Substitutions in a minibinder against a cytosine methyltransferase

The target was a cytosine methyltransferase from Enterobacterales, or possibly one domain of it: MNHTVQPQRALRKAMPQAEQKLWRYLRNRNVCGAKFRRQHPVGGYIVDFACIERSLIVELDGGQHNTPEDQAYDARRTAYLQRCGWRVIRFWNHQVFNEFEAVMAEIYRCLMLAR

The starting binder had 93 residues: PEFLKKYAGKKELTDKQIDKLVDFMIEAAEKGIAVSEMIKPLKKALKNQQEQIMKKMEEKLAEKYGDDPKGKEKILTLLANVMMRIDLVILSQ

A model of the two together, with the target as the first chain:
């Protein structure tokens, strides 16, 4: 039950490899001059990456949430973010590793359209 | 094109040179011609003046595709891919 002390602490300290890879490219205004922030709070939610000036949220997903409660939480979160004016795009973690050019192309496209 | 050789290795292009480069990139995208490797020798200028170049792209496409927003988006997507590939080369170094 509570072998979670060490693994849970390690998980909280570790950044997922997909998030680390994408951040290497999004940081320091390297993409379209856009300022991205990691783990950014928006109205009680924490999003993976946010560009405030372009109203773009980029999120990474490592698995599918299959319970109705998980799906309802995700739907409420997405609806809230959209009501606040954010464009939300999502990628699977495996896309970041195996389809990285397509992930970046979509981010570039969204940033160029959000002028 | 011969102007690509002339501009190779430059860190900064004039506004006239950017105008000509953007015209070339838009025409190539419209014809389905892949230009990422052809403009790779201009990577320094493309990175240093990325915002200026993207602004010129948008201005020209707004003029050319003012009544065709789907056509504008299609060409912008192709050009975004070109700029993305140049940046990935630079950022991977």
């Amino acid at each position: 039950m509570n072998h979670t002390v060490q693994p849970q602490r390690a998980l909280r300290k570790a950044m997922p490899q997909a998030e680390q890879k994408l951040w290497r490219y999004l940081r320091n205004r390297n993409v379209c001059g856009a300022k991205f922030r990691r783990q950014h709070p928006v109205g009680g939610y924490i999003v993976d990456f946010a560009c405030i000036e372009r109203s773009l949220i980029v999120e990474l997903d490592g698995g599918q949430h299959n319970t109705p409660e998980d799906q309802a939480y995700d739907a409420r979160r997405t609806a809230y973010l959209q009501r606040c004016g954010w464009r939300v795009i999502r990628f699977w973690n495996h896309q970041v590793f195996n389809e990285f050019e397509a992930v970046m192309a979509e981010i570039y496209r969204c940033l160029m359209l959000a002028r | 094109p011969e102007f690509l050789k002339k501009y190779a290795g430059k860190k900064e292009l004039t506004d006239k040179q950017i105008d000509k480069l953007v015209d070339f990139m838009i025409e190539a995208a419209e014809k389905g011609i892949a230009v990422s490797e052809m403009i790779k020798p201009l990577k320094k200028a493309l990175k240093n003046q990325q915002e200026q170049i993207m602004k010129k792209m948008e201005e020209k496409l707004a003029e050319k595709y003012g009544d065709d927003p789907k056509g504008k988006e299609k060409i912008l997507t192709l050009l975004a891919n070109v700029m993305m590939r140049i940046d990935l080369v630079i950022l991977s170094q």

The site was mostly helical. Target F100, M104, A105, Y108, M112 and L113 formed a hydrophobic stretch, with charges at E101 and R109. Target R24 and Y25 lay nearby, along with loop residues N30 and C32. Nothing was measured: all structures and effects on binding were computed. Each step was made on, and compared with, the best design so far, called the reference.

The first step was E58D+M84W, in binder helices 4 and 5. The starting design could not be placed reliably on the target, so neither old residue had assignable contacts. The predicted verdict was an equivalent binder. D58 formed a salt bridge with target R115, while W84 lay against target E101 and M104 and hydrogen-bonded to the E101 backbone. These plausible contacts brought no gain, and neither substitution was kept.

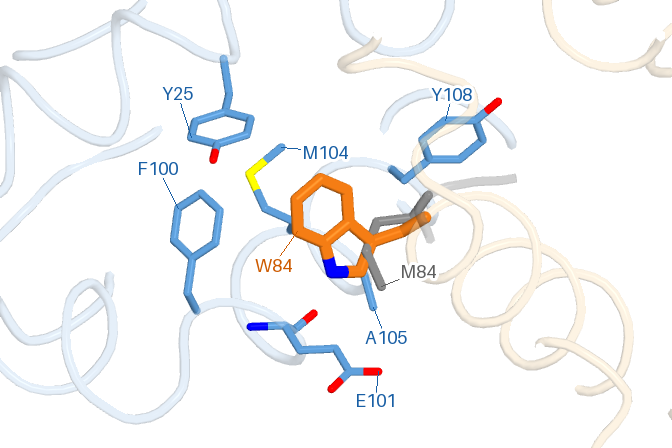
M84W beside target E101, M104 and Y108, with the old side chain gray, the new one orange and target residues blue. Only one of the repeated predictions is pictured each time, with dashes for its possible hydrogen bonds; a bond that most other predictions lack is treated as absent in the text.

E73D shortened an acidic side chain in helix 5, again with no known partner. It was predicted to be a wash. The binder still had no settled position, leaving no contacts to interpret.

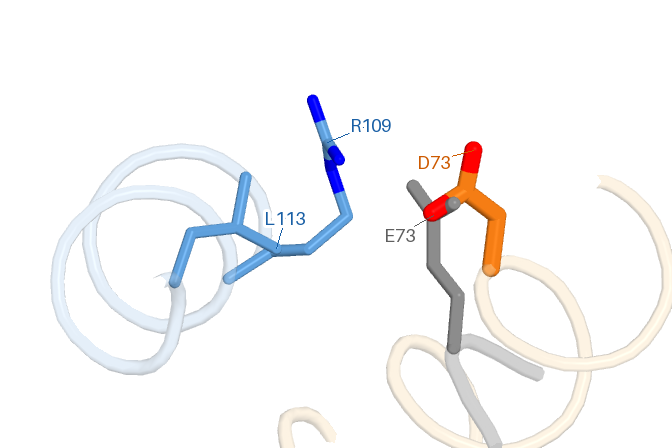
E73D with target R109 and L113.

M83L exchanged a helix 5 methionine, its contacts likewise undefined, for leucine. With it, the binder was predicted to bind far more tightly. L83 rested against target M112 in a now well-defined complex. Leucine is less flexible than methionine and may have cost less to order against this hydrophobic surface. The variant became the reference.

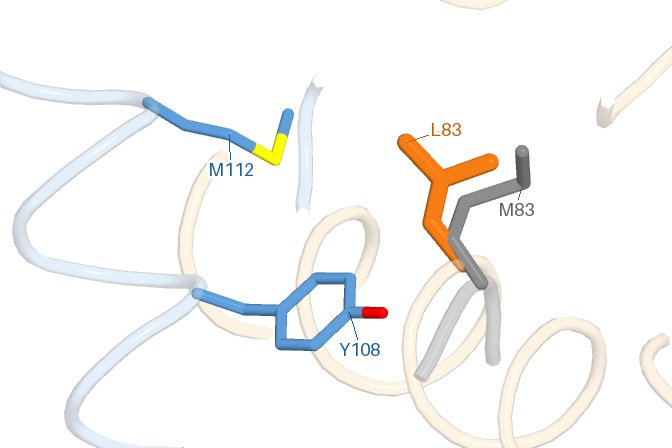
M83L with target Y108 and M112.

T77E put an acid where the helix 5 threonine had leaned on target R109. Relative to the reference, it was computed to be neutral for binding and was not kept. E77 only grazed target L113 and did not pair with R109, while binder E73 lost its salt bridge to that arginine. New contacts elsewhere, including binder L88 against target F100, may have compensated.

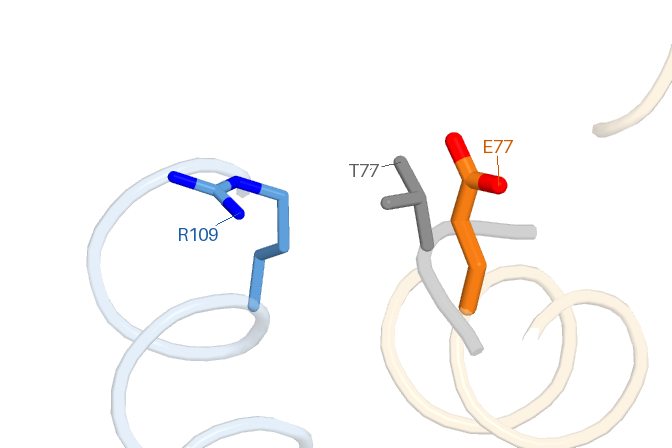
T77E with target R109.

N81Y+L91S changed two helix 5 residues: N81 had brushed target A105, and L91 had lain against target Y25 and N30. With both in place, the binder was expected to bind far worse. It no longer had a dependable placement. Serine may have given up useful hydrophobic packing, or tyrosine may have crowded the interface.

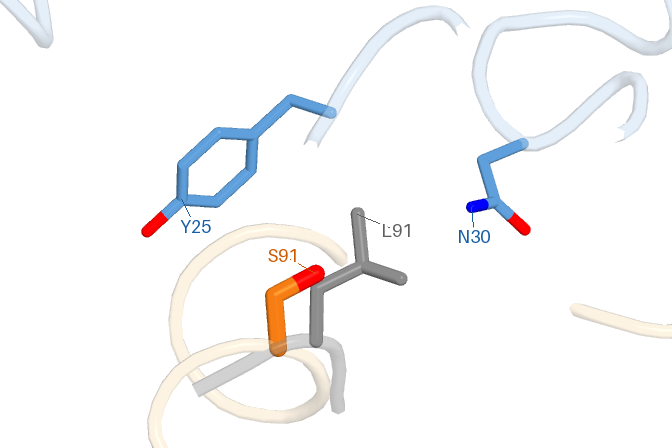
L91S with target Y25 and N30.

R85F replaced the helix 5 arginine that formed a salt bridge with target E101. The substitution left predicted affinity about the same and was not carried forward. F85 scarcely reached E101, but binder S36 gained a hydrogen bond to it, suggesting that the bridge was replaceable.

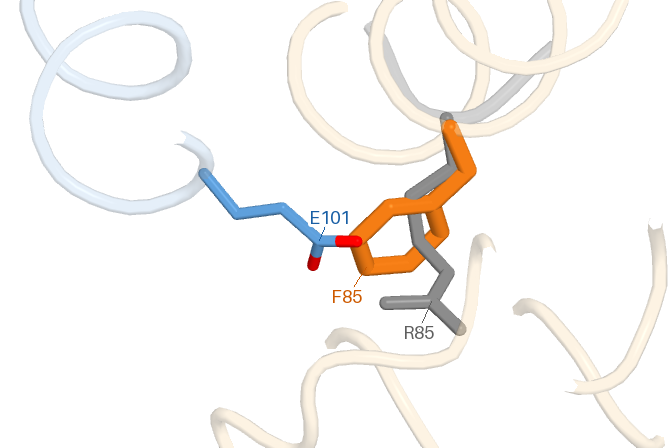
R85F with target E101.

L76Y+A80L enlarged two residues a turn apart on helix 5. L76 had touched target M112 and L113, and A80 had sat against target Y108 and M112. The computed verdict was a severely impaired binder, with no reliable docking. The helices probably met too closely here for the added bulk, though this step could not apportion the blame.

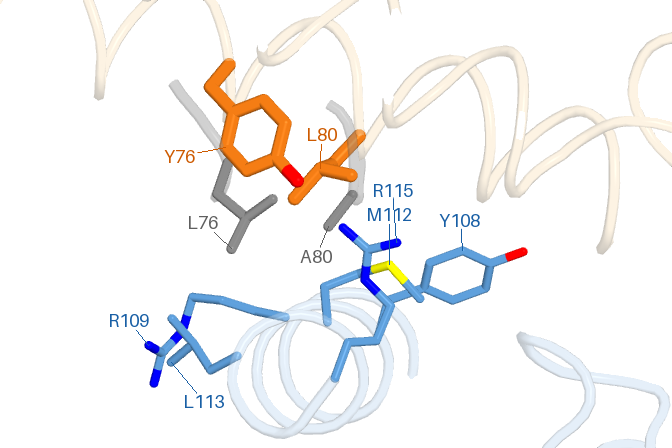
L76Y+A80L with target Y108, M112 and L113.

A80F placed a ring where that alanine had met target Y108 and M112. It was predicted to be a setback. F80 reached target C32, M112 and R115 but not Y108, and binder E73 and L76 both lost contact with target L113. The ring may have propped this end of the helix away from the target.

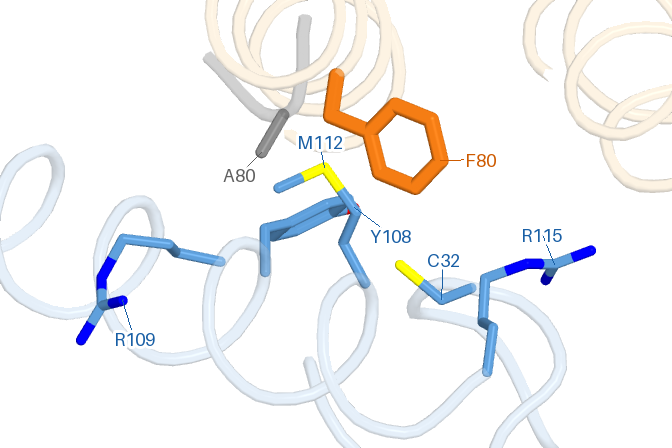
A80F with target C32, Y108, M112 and R115.

M57Q+D87V altered a helix 4 methionine that skimmed target M112 and a helix 5 aspartate that lay against target Y108 and hydrogen-bonded to it. With this pair, the binder was modelled as binding far less tightly. No trustworthy complex emerged. A valine side chain cannot make that hydrogen bond, which makes D87V the likelier cause, but it was not tested alone.

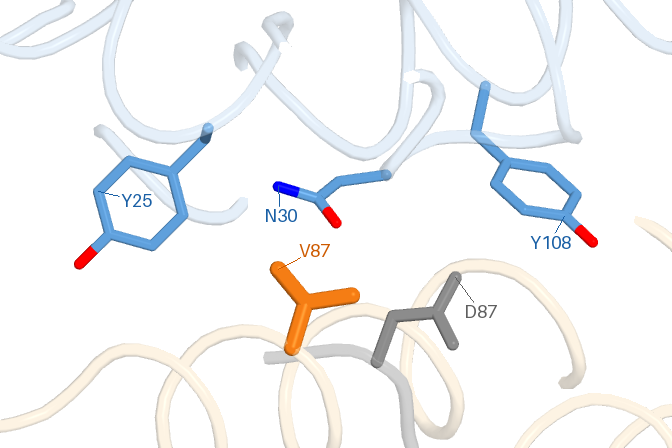
D87V with target Y25, N30 and Y108.

Q50W+L76F introduced two aromatics. Q50, in helix 4, had hydrogen-bonded to the backbone of target C32, and L76 had contacted target M112 and L113. Relative to the reference, the pair was predicted to be highly detrimental to binding. The binder's position became uncertain, perhaps through the lost hydrogen bond, the extra bulk or both.

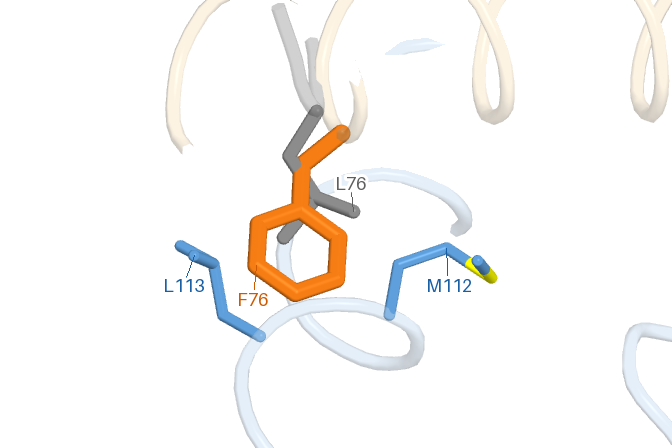
L76F with target M112 and L113.

L76F was then made alone, at the same contact with target M112 and L113. With it in place, the binder was expected to bind worse. F76 held only M112, and binder A80 came away from target Y108. An aromatic ring seemed to fit here less well than leucine, consistent with the earlier tyrosine variant. The larger loss in the preceding step suggested that Q50W had added harm.

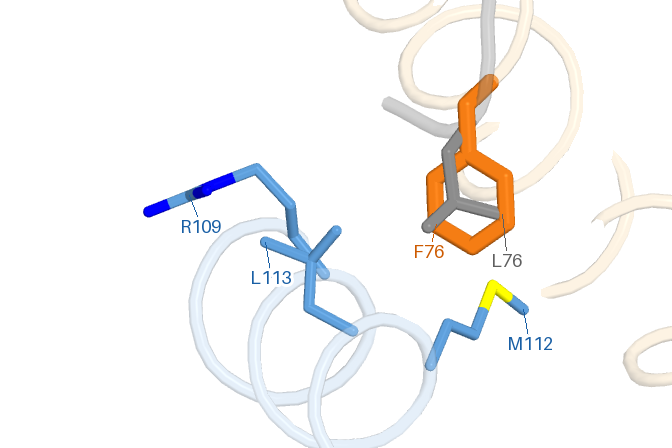
L76F with target R109, M112 and L113.

T77V+R85K revisited the threonine against target R109 and the arginine paired with target E101. Together the substitutions boosted predicted affinity, and both entered the reference. V77 still lay against R109, whereas K85 hardly touched E101. Binder K47 and Q50 gained hydrogen bonds to the target loop around N30, and binder E73 lost its salt bridge. Valine's methyl may suit the aliphatic stem of R109 better than threonine's hydroxyl, but neither substitution could be credited separately.

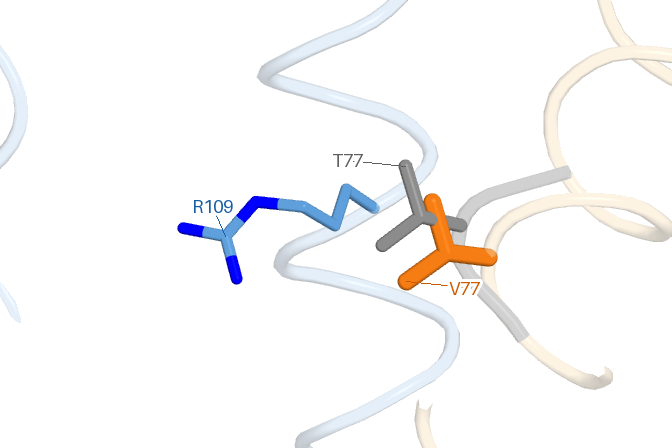
T77V with target R109.

A29S+I39L changed residues in binder helices 2 and 3, neither in steady contact with the target. The predicted verdict was an improved binder, which became the reference. The new side chains also stayed off the target, but binder A34 now lay against target E101, and the backbones of binder V35 and S36 hydrogen-bonded to it. Some hydrogen bonds to the target loop were lost. An internal adjustment may have presented the start of helix 3, where free backbone amides would suit a carboxylate.

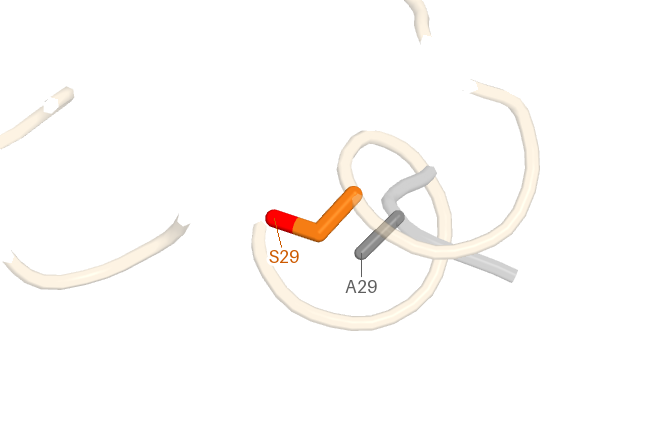
A29S, with the old binder laid onto the new pose and no target residue near enough to draw.

D87E+L88K lengthened the aspartate bonded to target Y108 and put a charge at its helix 5 neighbor, which had nestled among target Y25, F100, E101 and M104. The pair was predicted to be a major setback, and the binder could no longer be placed with confidence. Burying lysine in that largely hydrophobic pocket was probably costly, although the longer acid may also have spoiled the hydrogen bond.

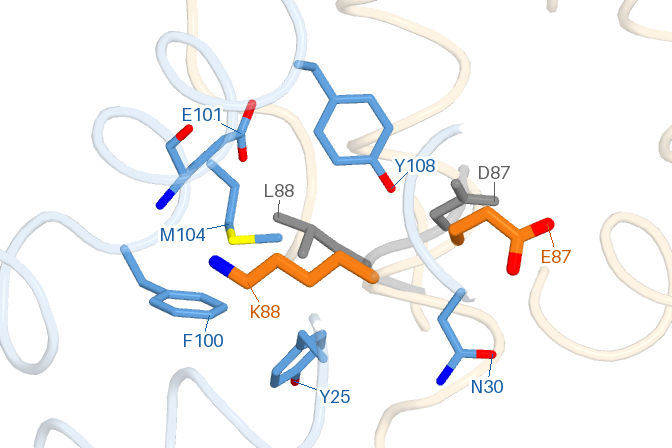
D87E+L88K laid onto the earlier design's pose, with target Y25, F100, M104 and Y108.

L88G+L91K replaced the same pocket leucine and the one beside target Y25 and N30. With these, the binder was computed to bind far less tightly. Neither new residue kept a steady contact, the binder shifted, and its A34 to S36 segment lost packing and backbone hydrogen bonds with target E101. Fresh contacts with the target loop did not compensate, suggesting that the leucines had anchored this end of helix 5.

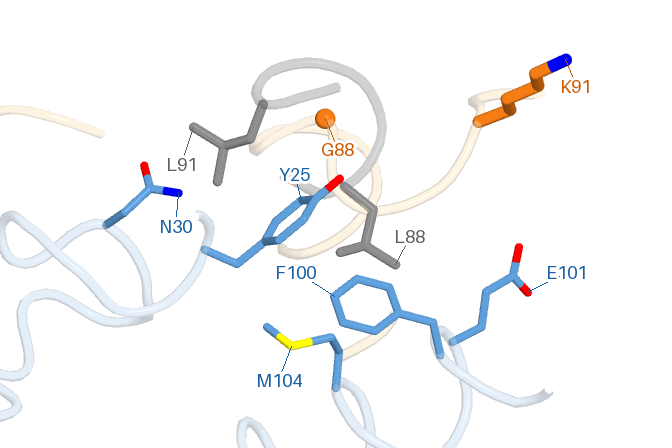
L88G+L91K with target Y25, N30, F100 and M104.

V35N+M84H changed the loop valine whose backbone bonded to target E101 and the methionine lying across target E101, M104, A105 and Y108. Relative to the reference, this was predicted to be strongly detrimental to binding. No dependable arrangement remained. Polar histidine may have suited that patch poorly, or asparagine may have reshaped the binder loop.

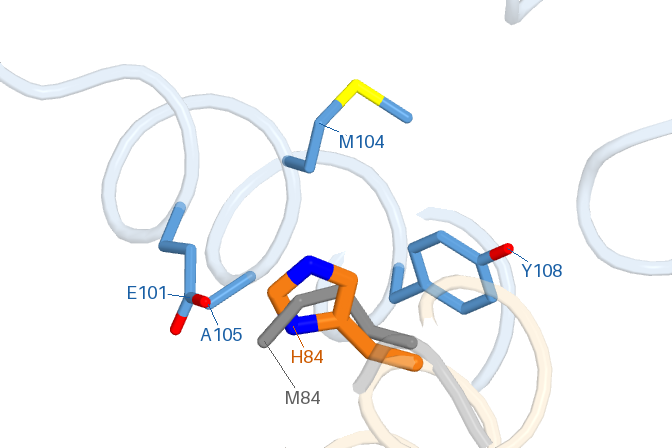
M84H with target E101, M104, A105 and Y108.

V35R changed only that valine, which had engaged target E101 through its backbone. With arginine in place, the binder was expected to bind far worse. R35 found no steady partner, binder A34 and S36 lost their hold on E101, and binder E51 came near the like-charged target E53. The valine side chain probably helped hold the loop in shape for its backbone contacts.

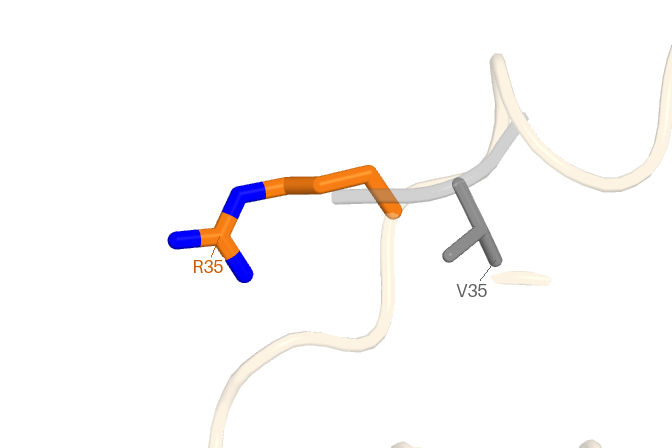
V35R, with the old binder laid onto the new pose and no target residue near enough to draw.

S36N+M84V replaced the helix 3 serine, which had bonded to target E101 through both backbone and side chain, and the methionine spanning target E101, M104, A105 and Y108. The pair severely compromised predicted affinity. V84 kept the same partners, but N36 only brushed E101, and binder A34 and V35 lost it. That pointed toward S36N, although valine is shorter than methionine and less favorable in a helix, and could have contributed.

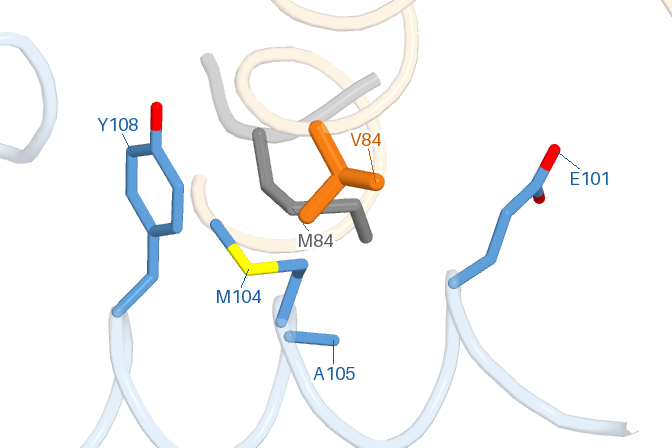
M84V with target E101, M104, A105 and Y108.

The best design overall carried A29S+I39L+T77V+M83L+R85K. It had a confidently modelled interface and was predicted to bind far better than the start.

Its sequence was: PEFLKKYAGKKELTDKQIDKLVDFMIEASEKGIAVSEMLKPLKKALKNQQEQIMKKMEEKLAEKYGDDPKGKEKILVLLANVLMKIDLVILSQ

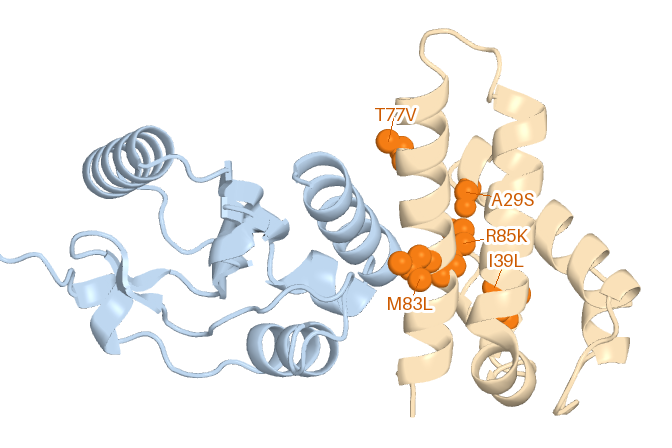
The final complex, with the target pale blue, the binder pale orange and side chains that differ from the start as orange spheres.

The predictions favored a binder that laid a closely fitting, mostly aliphatic face of helix 5 along the target. Binder L76, V77, a small A80 and L83 covered target Y108, R109, M112 and L113, with leucine at 83 the one substitution shown to help on its own. Farther along, binder M84 lay across target M104 and A105, D87 hydrogen-bonded to target Y108, and binder L88 and L91 covered the patch around target Y25. The evidence for keeping those four came from paired substitutions.

They also favored holding target E101 with binder A34, V35 and S36, largely through backbone hydrogen bonds. Salt bridges seemed to matter less: binder K85 paired with E101 in the final complex, but phenylalanine had been tolerated there, and the bridge from binder E73 was dispensable. The predictions argued against aromatics at binder position 76, bulk at 80 and arginine at 35, and, less directly, against altering S36, M84 or D87 in the docked binder or trading the leucines at 88 and 91 for small or charged residues.